The target is the glycine cleavage system H protein from Spirochaetota.

Target sequence: MSKIVEGLRYSKDHEWVRLEGDKAYVGITDHAQHELGEIVFVELPPLGERYGKGEEISTVESVKAASAILNPIEGVVSEANEDLDGSPELVNEDCYQHHLYVLQSYSKEDYESLLDAKLYEAYLASL

Starting nanobody, numbered sequentially along the chain: QVQLQESGGGLVQAGGSLRLSCAASGSISRILIMGWYRQAPGKQRELVAHSILNVGTDYADSVKGRFTISRDNAKNTVYLQMNSLKPEDTAVYYCNAIDLTPDDELEMYWGQGTQVTVSS

Backbone model:
């Protein structure tokens, strides 16, 4: 069973968002990291650029597959988790402790349209 | 306990249309997802379409543009409008619902299935 963390919002593309003040932390869910398998590379987004909801922003590559990361909410990339450049397997170890990037000036409307933990759980059960 | 009652299946010629209905009844709390699955002989059950409460709908690629799911939340009923039917759509179609109980638990329910047969 995939781990789901209360207090996060989730996209149908298996990304999570955590708000901390004016920052929105974005990562992939436990479901996504299980589906990918051993992660060997994360292409981090450039800083300072604005990305829309649903826009391809990053790539995660595993021994099995490469997957595009679709930005879950509109915002400006203010940080990228550079720990993942040297240690991409951290996402497999604890995907909720290791975000991919951080957005600022993000859309609160887009955030509110995401699935809460219970609805994401139901969504996973329906796949 | 939630019961799902399907209707609308049958025999239709290729190119034709059918509309499936599924009504939920019983001890309903809050149905988060209602959807349709199908299983053809010798194949695995596959998702056809589902409607996620207050979020939207998803479709299998094989039915996009031909099938439309809709949901009447007041009646706890889901519909599947199936247009431009092909022999490949022949299957038993199952209604599915995921209910959130008052105890914050998810429960999944299935209908008995309704046969759809598309003749060439």
């Amino acid at each position: 069973m995939s781990k789901i963390v209360e207090g996060l919002r989730y996209s149908k593309d298996h990304e999570w968002v955590r708000l901390e003040g004016d920052k929105a932390y974005v990562g992939i869910t436990d479901h996504a990291q299980h589906e990918l398998g051993e992660i060997v590379f994360v292409e981090l987004p450039p800083l300072g650029e604005r990305y829309g909801k649903g826009e391809e922003i990053s790539t995660v590559e595993s021994v099995k597959a490469a997957s595009a990361i679709l930005n879950p909410i509109e915002g400006v990339v203010s940080e990228a988790n550079e720990d993942l450049d040297g240690s991409p397997e951290l996402v497999n170890e604890d995907c909720y402790q290791h975000h991919l990037y951080v957005l600022q000036s993000y859309s609160k409307e887009d955030y509110e349209s995401l699935l809460d933990a219970k609805l994401y759980e139901a969504y996973l059960a329906s796949l | 306990q939630v019961q799902l009652q399907e209707s609308g299946g049958g025999l239709v010629q290729a190119g034709g249309s059918l509309r499936l209905s599924c009504a939920a009844s019983g001890s309903i709390s809050r149905i988060l997802i209602m959807g349709w699955y199908r299983q053809a002989p010798g194949k695995q059950r596959e998702l056809v379409a589902h409607s996620i409460l207050n979020v939207g709908t998803d479709y299998a690629d094989s039915v996009k543009g031909r099938f439309t799911i809709s949901r009447d939340n007041a009646k706890n009923t889901v519909y599947l409008q199936m247009n431009s039917l092909k022999p490949e759509d022949t299957a038993v179609y199952y209604c599915n619902a995921i209910d959130l109980t008052p105890d914050d638990e998810l429960e999944m329910y299935w209908g008995q299935g309704t046969q759809v047969t598309v003749s060439s």

All structures and binding effects described here are model predictions, and none is an experimental finding.

## Round 1: D58E and I98M

If the starting design, the first baseline, takes D58E and I98M, it is predicted to bind less strongly. Binder Asp58 in CDR2 forms a salt bridge with target Lys12, while Ile98 in CDR3 rests against the target helix at Ala122, Ala125 and Ser126. The variant cannot be placed reliably, and neither mutation can be blamed alone.

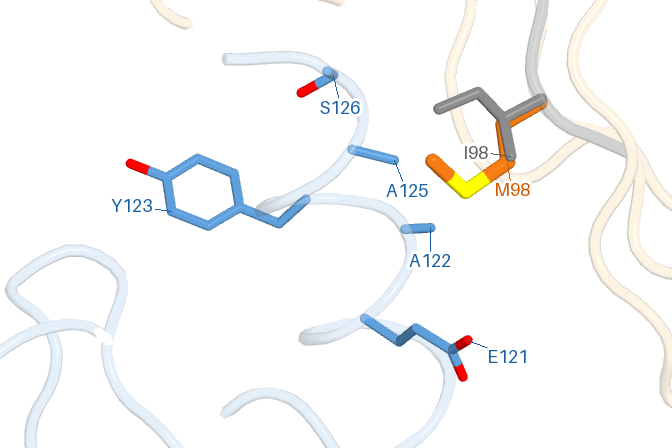
I98M is overlaid on the earlier pose near target Ala122, Ala125 and Ser126, with the old side chain gray, the new one orange and target residues blue. Throughout, dashed lines are the polar contacts of just the one model drawn; only those that persist from model to model count as bonds in the text.

## Round 2: L106H

With L106H in place, the modelled binder appears to underperform the baseline. Leu106 in CDR3 lies against target Glu121 and Ala122. The histidine variant has no dependable pose, but a polar ring may cover this surface less well than leucine.

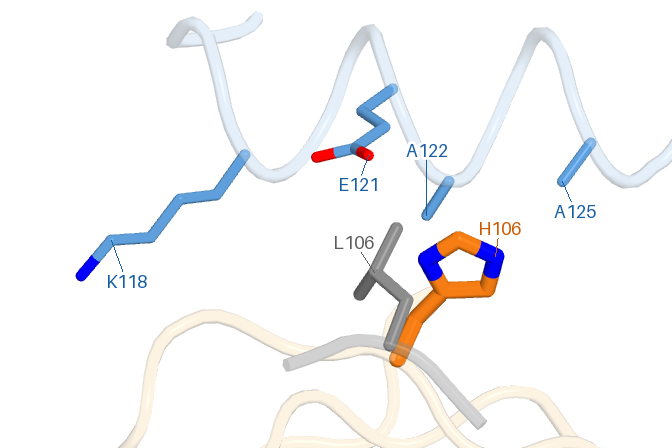
L106H is shown with target Lys118, Glu121, Ala122 and Ala125.

## Round 3: I33Y and D104G

The computed verdict on I33Y with D104G is detrimental. Ile33 in CDR1 meets target Ala122, Tyr123 and Ser126, and the backbone of binder Asp104 hydrogen-bonds to target Lys118. Tyrosine might crowd the helix, or glycine might loosen CDR3, but the variant's placement is too uncertain to tell.

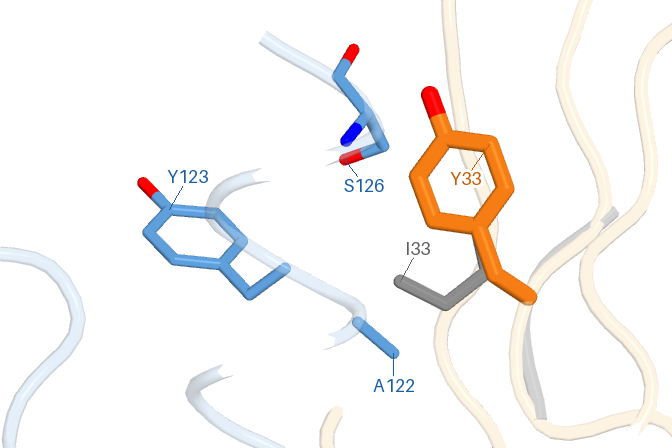
I33Y is overlaid on the earlier pose beside target Ala122, Tyr123 and Ser126.

## Round 4: V55H and M108N

Predicted binding under V55H and M108N is improved, and this variant becomes the baseline. Val55 in CDR2 touches only target Leu115. His55 contacts target Leu115 and Leu119, hydrogen-bonds to the backbone of target Ser113 and Leu114, and bonds through its own backbone to target Lys12. Histidine plausibly suits this loop by offering both a flat packing face and polar nitrogens.

In CDR3, Asn108 only grazes target Ala125, against which Met108 packs. The visible gains are at position 55, although the round does not separate the two mutations.

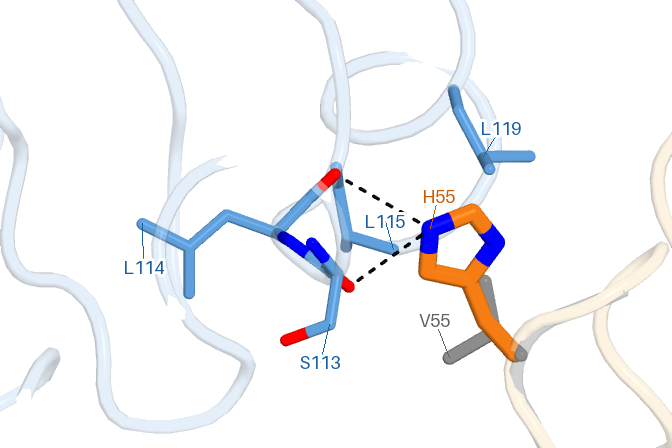
V55H is shown with target Ser113, Leu114, Leu115 and Leu119.

## Round 5: L106F

Adding L106F is expected to make binding much weaker. It replaces the leucine covering target Glu121 and Ala122, and no reliable pose emerges. Since histidine also loses here, ring shape or bulk is a likelier problem than polarity alone.

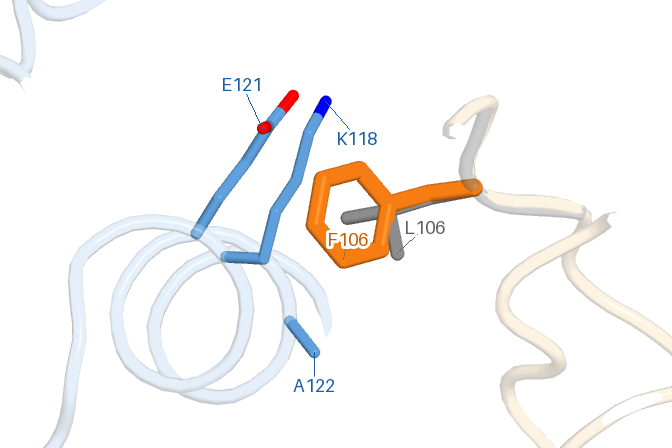
L106F is overlaid on the earlier pose near target Lys118, Glu121 and Ala122.

## Round 6: L32F

If the baseline takes L32F, it is predicted to bind less strongly. In the starting complex, Leu32 in CDR1 sits against target Leu119 and Ala122. Phenylalanine is also hydrophobic but may be too broad for this spot; its contacts cannot be established.

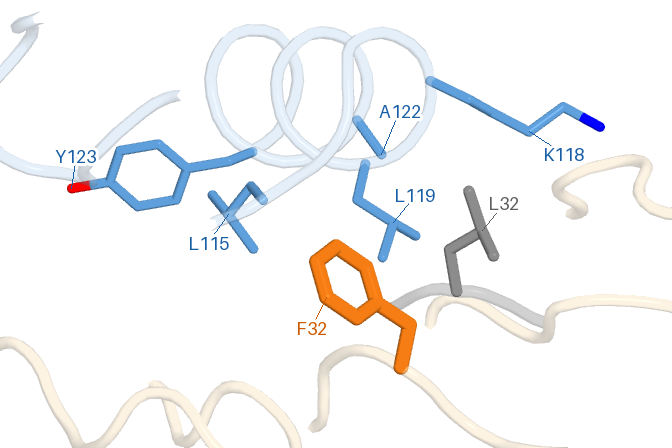
L32F is shown with target Leu115, Lys118, Leu119, Ala122 and Tyr123.

## Round 7: H55R and G56L

With H55R and G56L in place, the binder appears to fall short of the baseline in the prediction. Binder His55 bonds to target Lys12, Ser113 and Leu114, while its neighbour Gly56 only brushes Lys12. The variant has no trustworthy pose. Arginine may fail to reproduce those bonds, or leucine may distort CDR2.

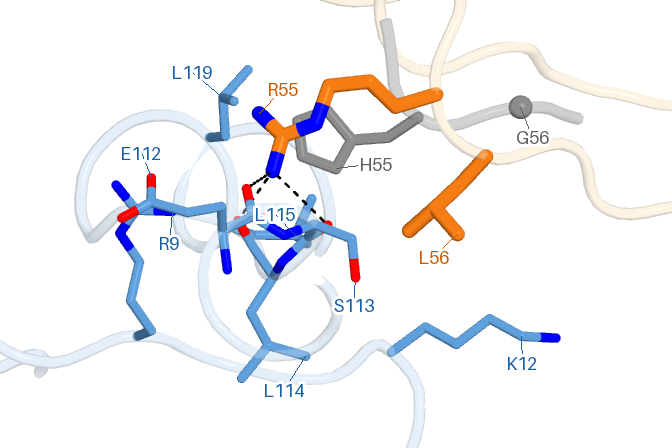
H55R and G56L are shown near target Lys12, Ser113, Leu114, Leu115 and Leu119.

## Round 8: I33L

The I33L variant is computed to be detrimental. Leucine matches isoleucine in size and hydrophobicity, so the fit against target Ala122, Tyr123 and Ser126 may depend on where the side chain branches. The new contacts are too uncertain to confirm this.

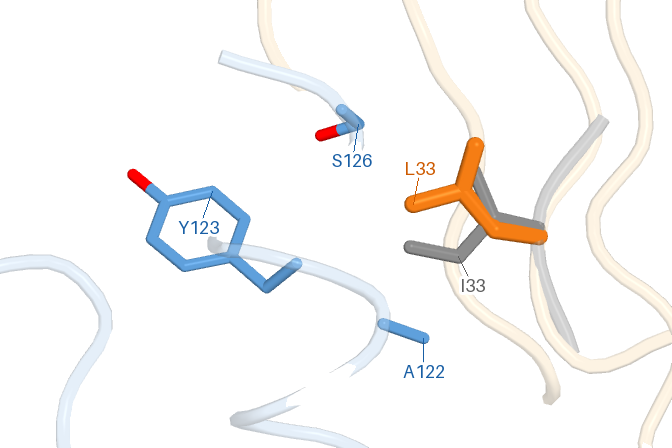
I33L is shown with target Ala122, Tyr123 and Ser126.

## Round 9: G56L and T57Q

Modelled binding under G56L and T57Q is impaired. Binder Leu56 packs against target Lys12, which glycine hardly reaches, and Gln57 stays as peripheral as threonine. Nearby, binder His55 loses its hydrogen bonds to target Lys12 and Ser113, and contact with target Leu119 passes from binder Ile52 to Leu53. CDR2 seems to rearrange at a cost that the added packing does not repay.

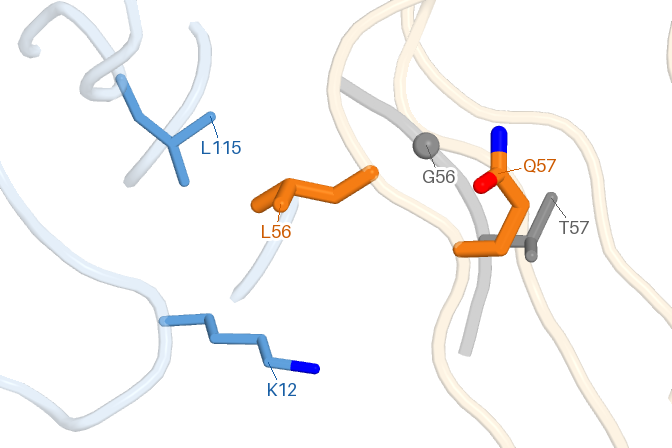
G56L and T57Q are shown with target Lys12 and Leu115.

## Round 10: I52L and D104Y

Adding I52L and D104Y should make predicted binding tighter, and both join the baseline. Binder Leu52 keeps isoleucine's contacts with target Leu119 and Tyr123 and trades Lys12 for Leu115, a more hydrophobic partner. Binder Tyr104 retains the backbone hydrogen bond to target Lys118 and now also packs against that residue, whose long aliphatic stem suits an aromatic ring. Either change could supply the gain.

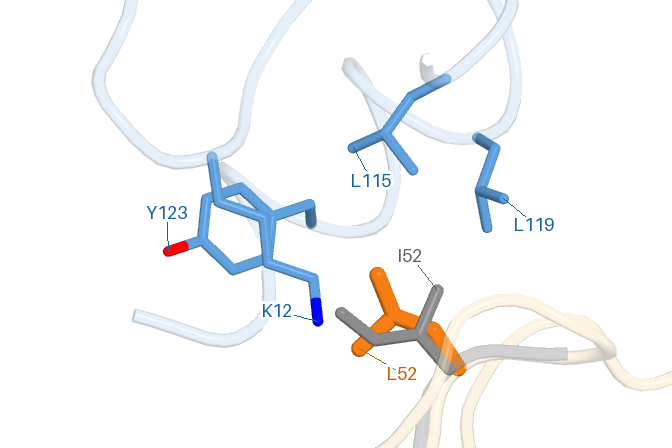
I52L is shown with target Lys12, Leu115, Leu119 and Tyr123.

## Round 11: I98F and N108R

If the binder takes I98F and N108R, it is predicted to bind more strongly, and both carry forward. Binder Phe98 covers target Ala122, Ala125 and Ser126 as isoleucine does, and these small residues plausibly leave room for a ring. Binder Asn108 has no persistent contact, whereas the longer Arg108 hydrogen-bonds to the backbone of target Ala125. The credit belongs to the pair.

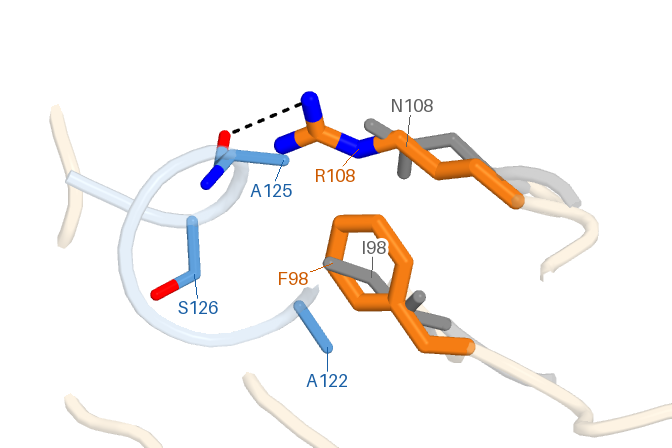
I98F and N108R are shown with target Ala122, Ala125 and Ser126.

## Round 12: T57A

The computed verdict on T57A is beneficial, and it enters the baseline. Threonine and alanine at this CDR2 position both only skim target Lys12, so the contacts do not explain the gain.

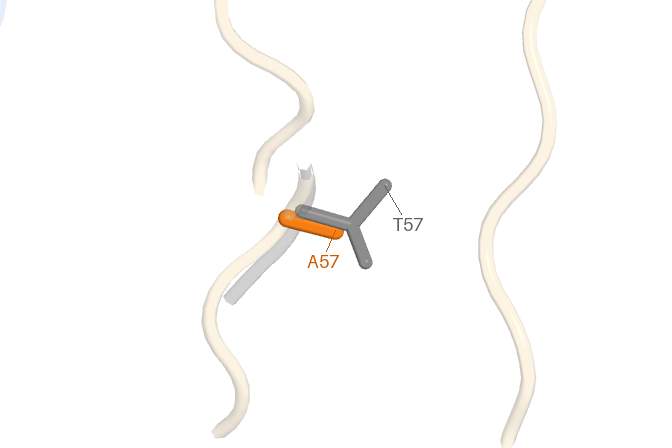
T57A is shown with no target residue close enough to draw.

## Round 13: Y104D and R108N

Predicted binding under Y104D and R108N is impaired. In the baseline, binder Tyr104 packs against target Glu6 and Lys118 and hydrogen-bonds to Glu6. Asp104 keeps only its backbone bond to Lys118 and may be repelled by the glutamate. Binder Asn108 also loses arginine's bond to target Ala125, so both positions give up contacts.

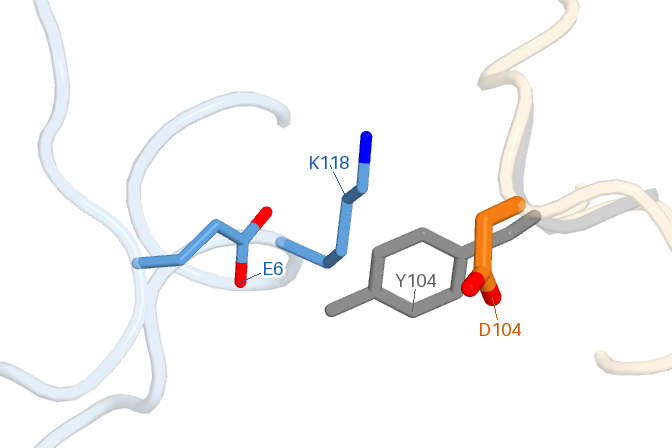
Y104D is shown with target Glu6 and Lys118.

## Round 14: G56A and R108K

With G56A and R108K in place, the modelled binder appears to fall far below the baseline. Binder Ala56 gains a backbone hydrogen bond to target Lys12, but His55 loses its own, as it does in the G56L and T57Q variant. Binder Lys108 keeps the positive charge yet scarcely reaches target Ala125, suggesting that charge alone does not secure arginine's bond. Either loss could matter.

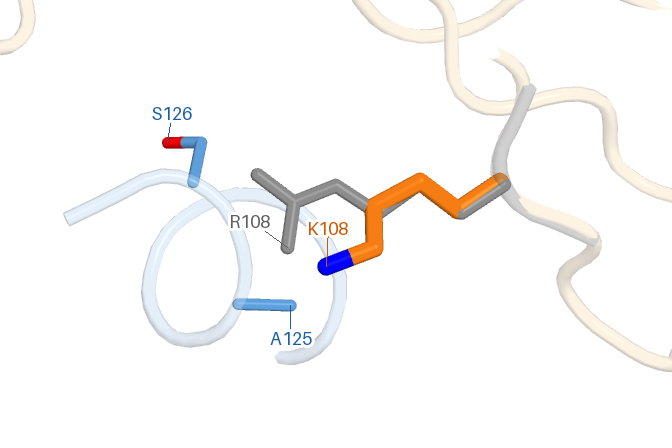
R108K is shown with target Ala125 and Ser126.

## Round 15: L32Y and F98N

Adding L32Y and F98N is expected to weaken binding greatly. Binder Leu32 now contacts target Lys118 and Leu119, and Phe98 covers target Ala122, Ala125 and Ser126. The variant cannot be positioned with confidence. A ring at 32 may repeat the difficulty of L32F, while small, polar asparagine probably gives up hydrophobic coverage of the helix.

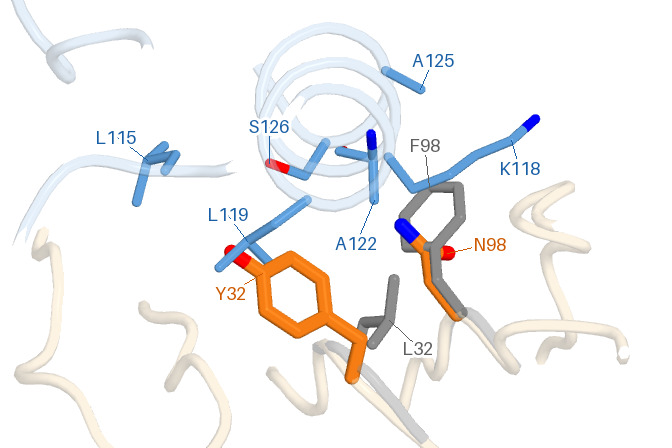
L32Y and F98N are overlaid on the earlier pose near target Lys118, Leu119, Ala122, Ala125 and Ser126.

## Round 16: L100G and Y104R

If the baseline takes L100G and Y104R, it is predicted to bind far less strongly. Binder Leu100 and Tyr104 both press against target Lys118. Gly100 hardly touches it, and Arg104 keeps only the backbone bond, forming no salt bridge with target Glu6 despite its charge. Binder Leu32 gains contact with target Ala122, apparently too little to compensate.

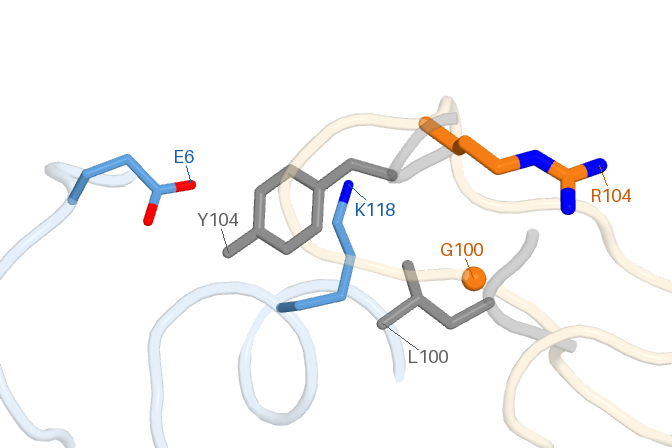
Y104R and L100G are shown with target Glu6 and Lys118.

## Round 17: Y104D and R108M

The computed verdict on Y104D with R108M is strongly detrimental. Binder Asp104 still contacts target Lys118 but loses tyrosine's hold on Glu6, and Met108 loses the bond to target Ala125. This variant differs from that of round 13 only at position 108, so its larger drop suggests that methionine is poorer there than asparagine. Neither has a lasting target contact that would explain the difference.

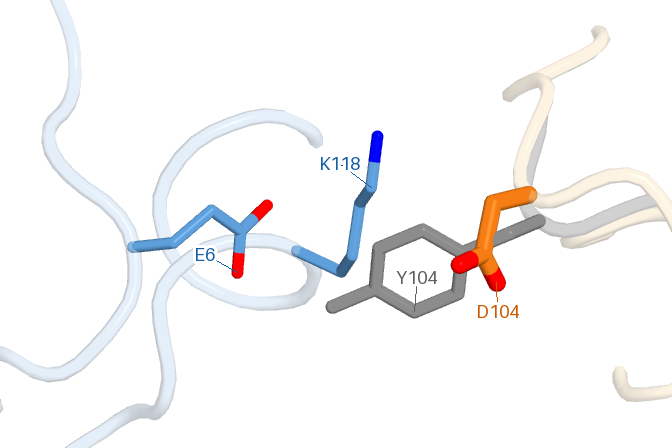
Y104D is shown beside target Glu6 and Lys118.

## The resulting design

The best design is the round 12 baseline, carrying I52L, V55H, T57A, I98F, D104Y and M108R. It is predicted to bind far better than the start, with a confidently modelled interface.

Final sequence: QVQLQESGGGLVQAGGSLRLSCAASGSISRILIMGWYRQAPGKQRELVAHSLLNHGADYADSVKGRFTISRDNAKNTVYLQMNSLKPEDTAVYYCNAFDLTPDYELERYWGQGTQVTVSS

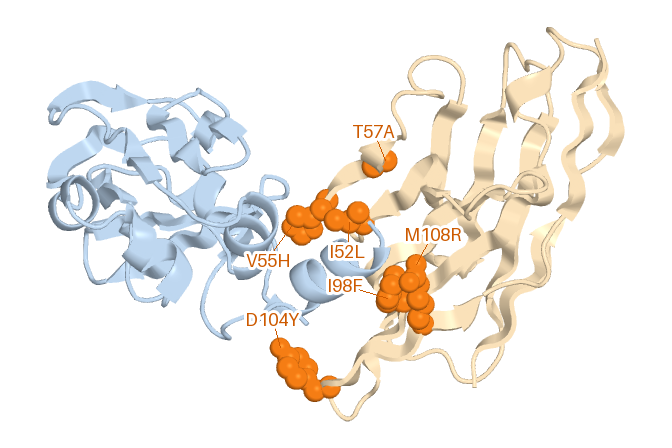
The whole final complex is shown with the target pale blue, the binder pale orange and side chains that differ from the start as orange spheres.

## What this target wants

Along the target helix from Lys118 to Ser126, the predictions favor closely fitted hydrophobic side chains: aliphatic Leu32, Ile33, Leu52, Leu100 and Leu106 on the binder, with Phe98 over the helix's small residues. Binder Tyr37 and His50 hydrogen-bond to target Ser126, though neither is tested by mutation.

Around this core, they favor specific polar contacts from the binder: His55 to the target backbone at Ser113 and Leu114, Asp58 to target Lys12, Tyr104 to target Glu6 and Lys118, and Arg108 to the backbone of target Ala125. Most of this evidence comes from paired mutations. Alanine is preferred to threonine at binder position 57 in a direct comparison.

The predictions disfavor rings at binder positions 32 and 106, and even leucine in place of Ile33. Paired mutations also argue against replacing binder Gly56, stripping hydrophobic bulk from 98 or 100, putting a charge at 104, or exchanging Arg108 for lysine, asparagine or methionine.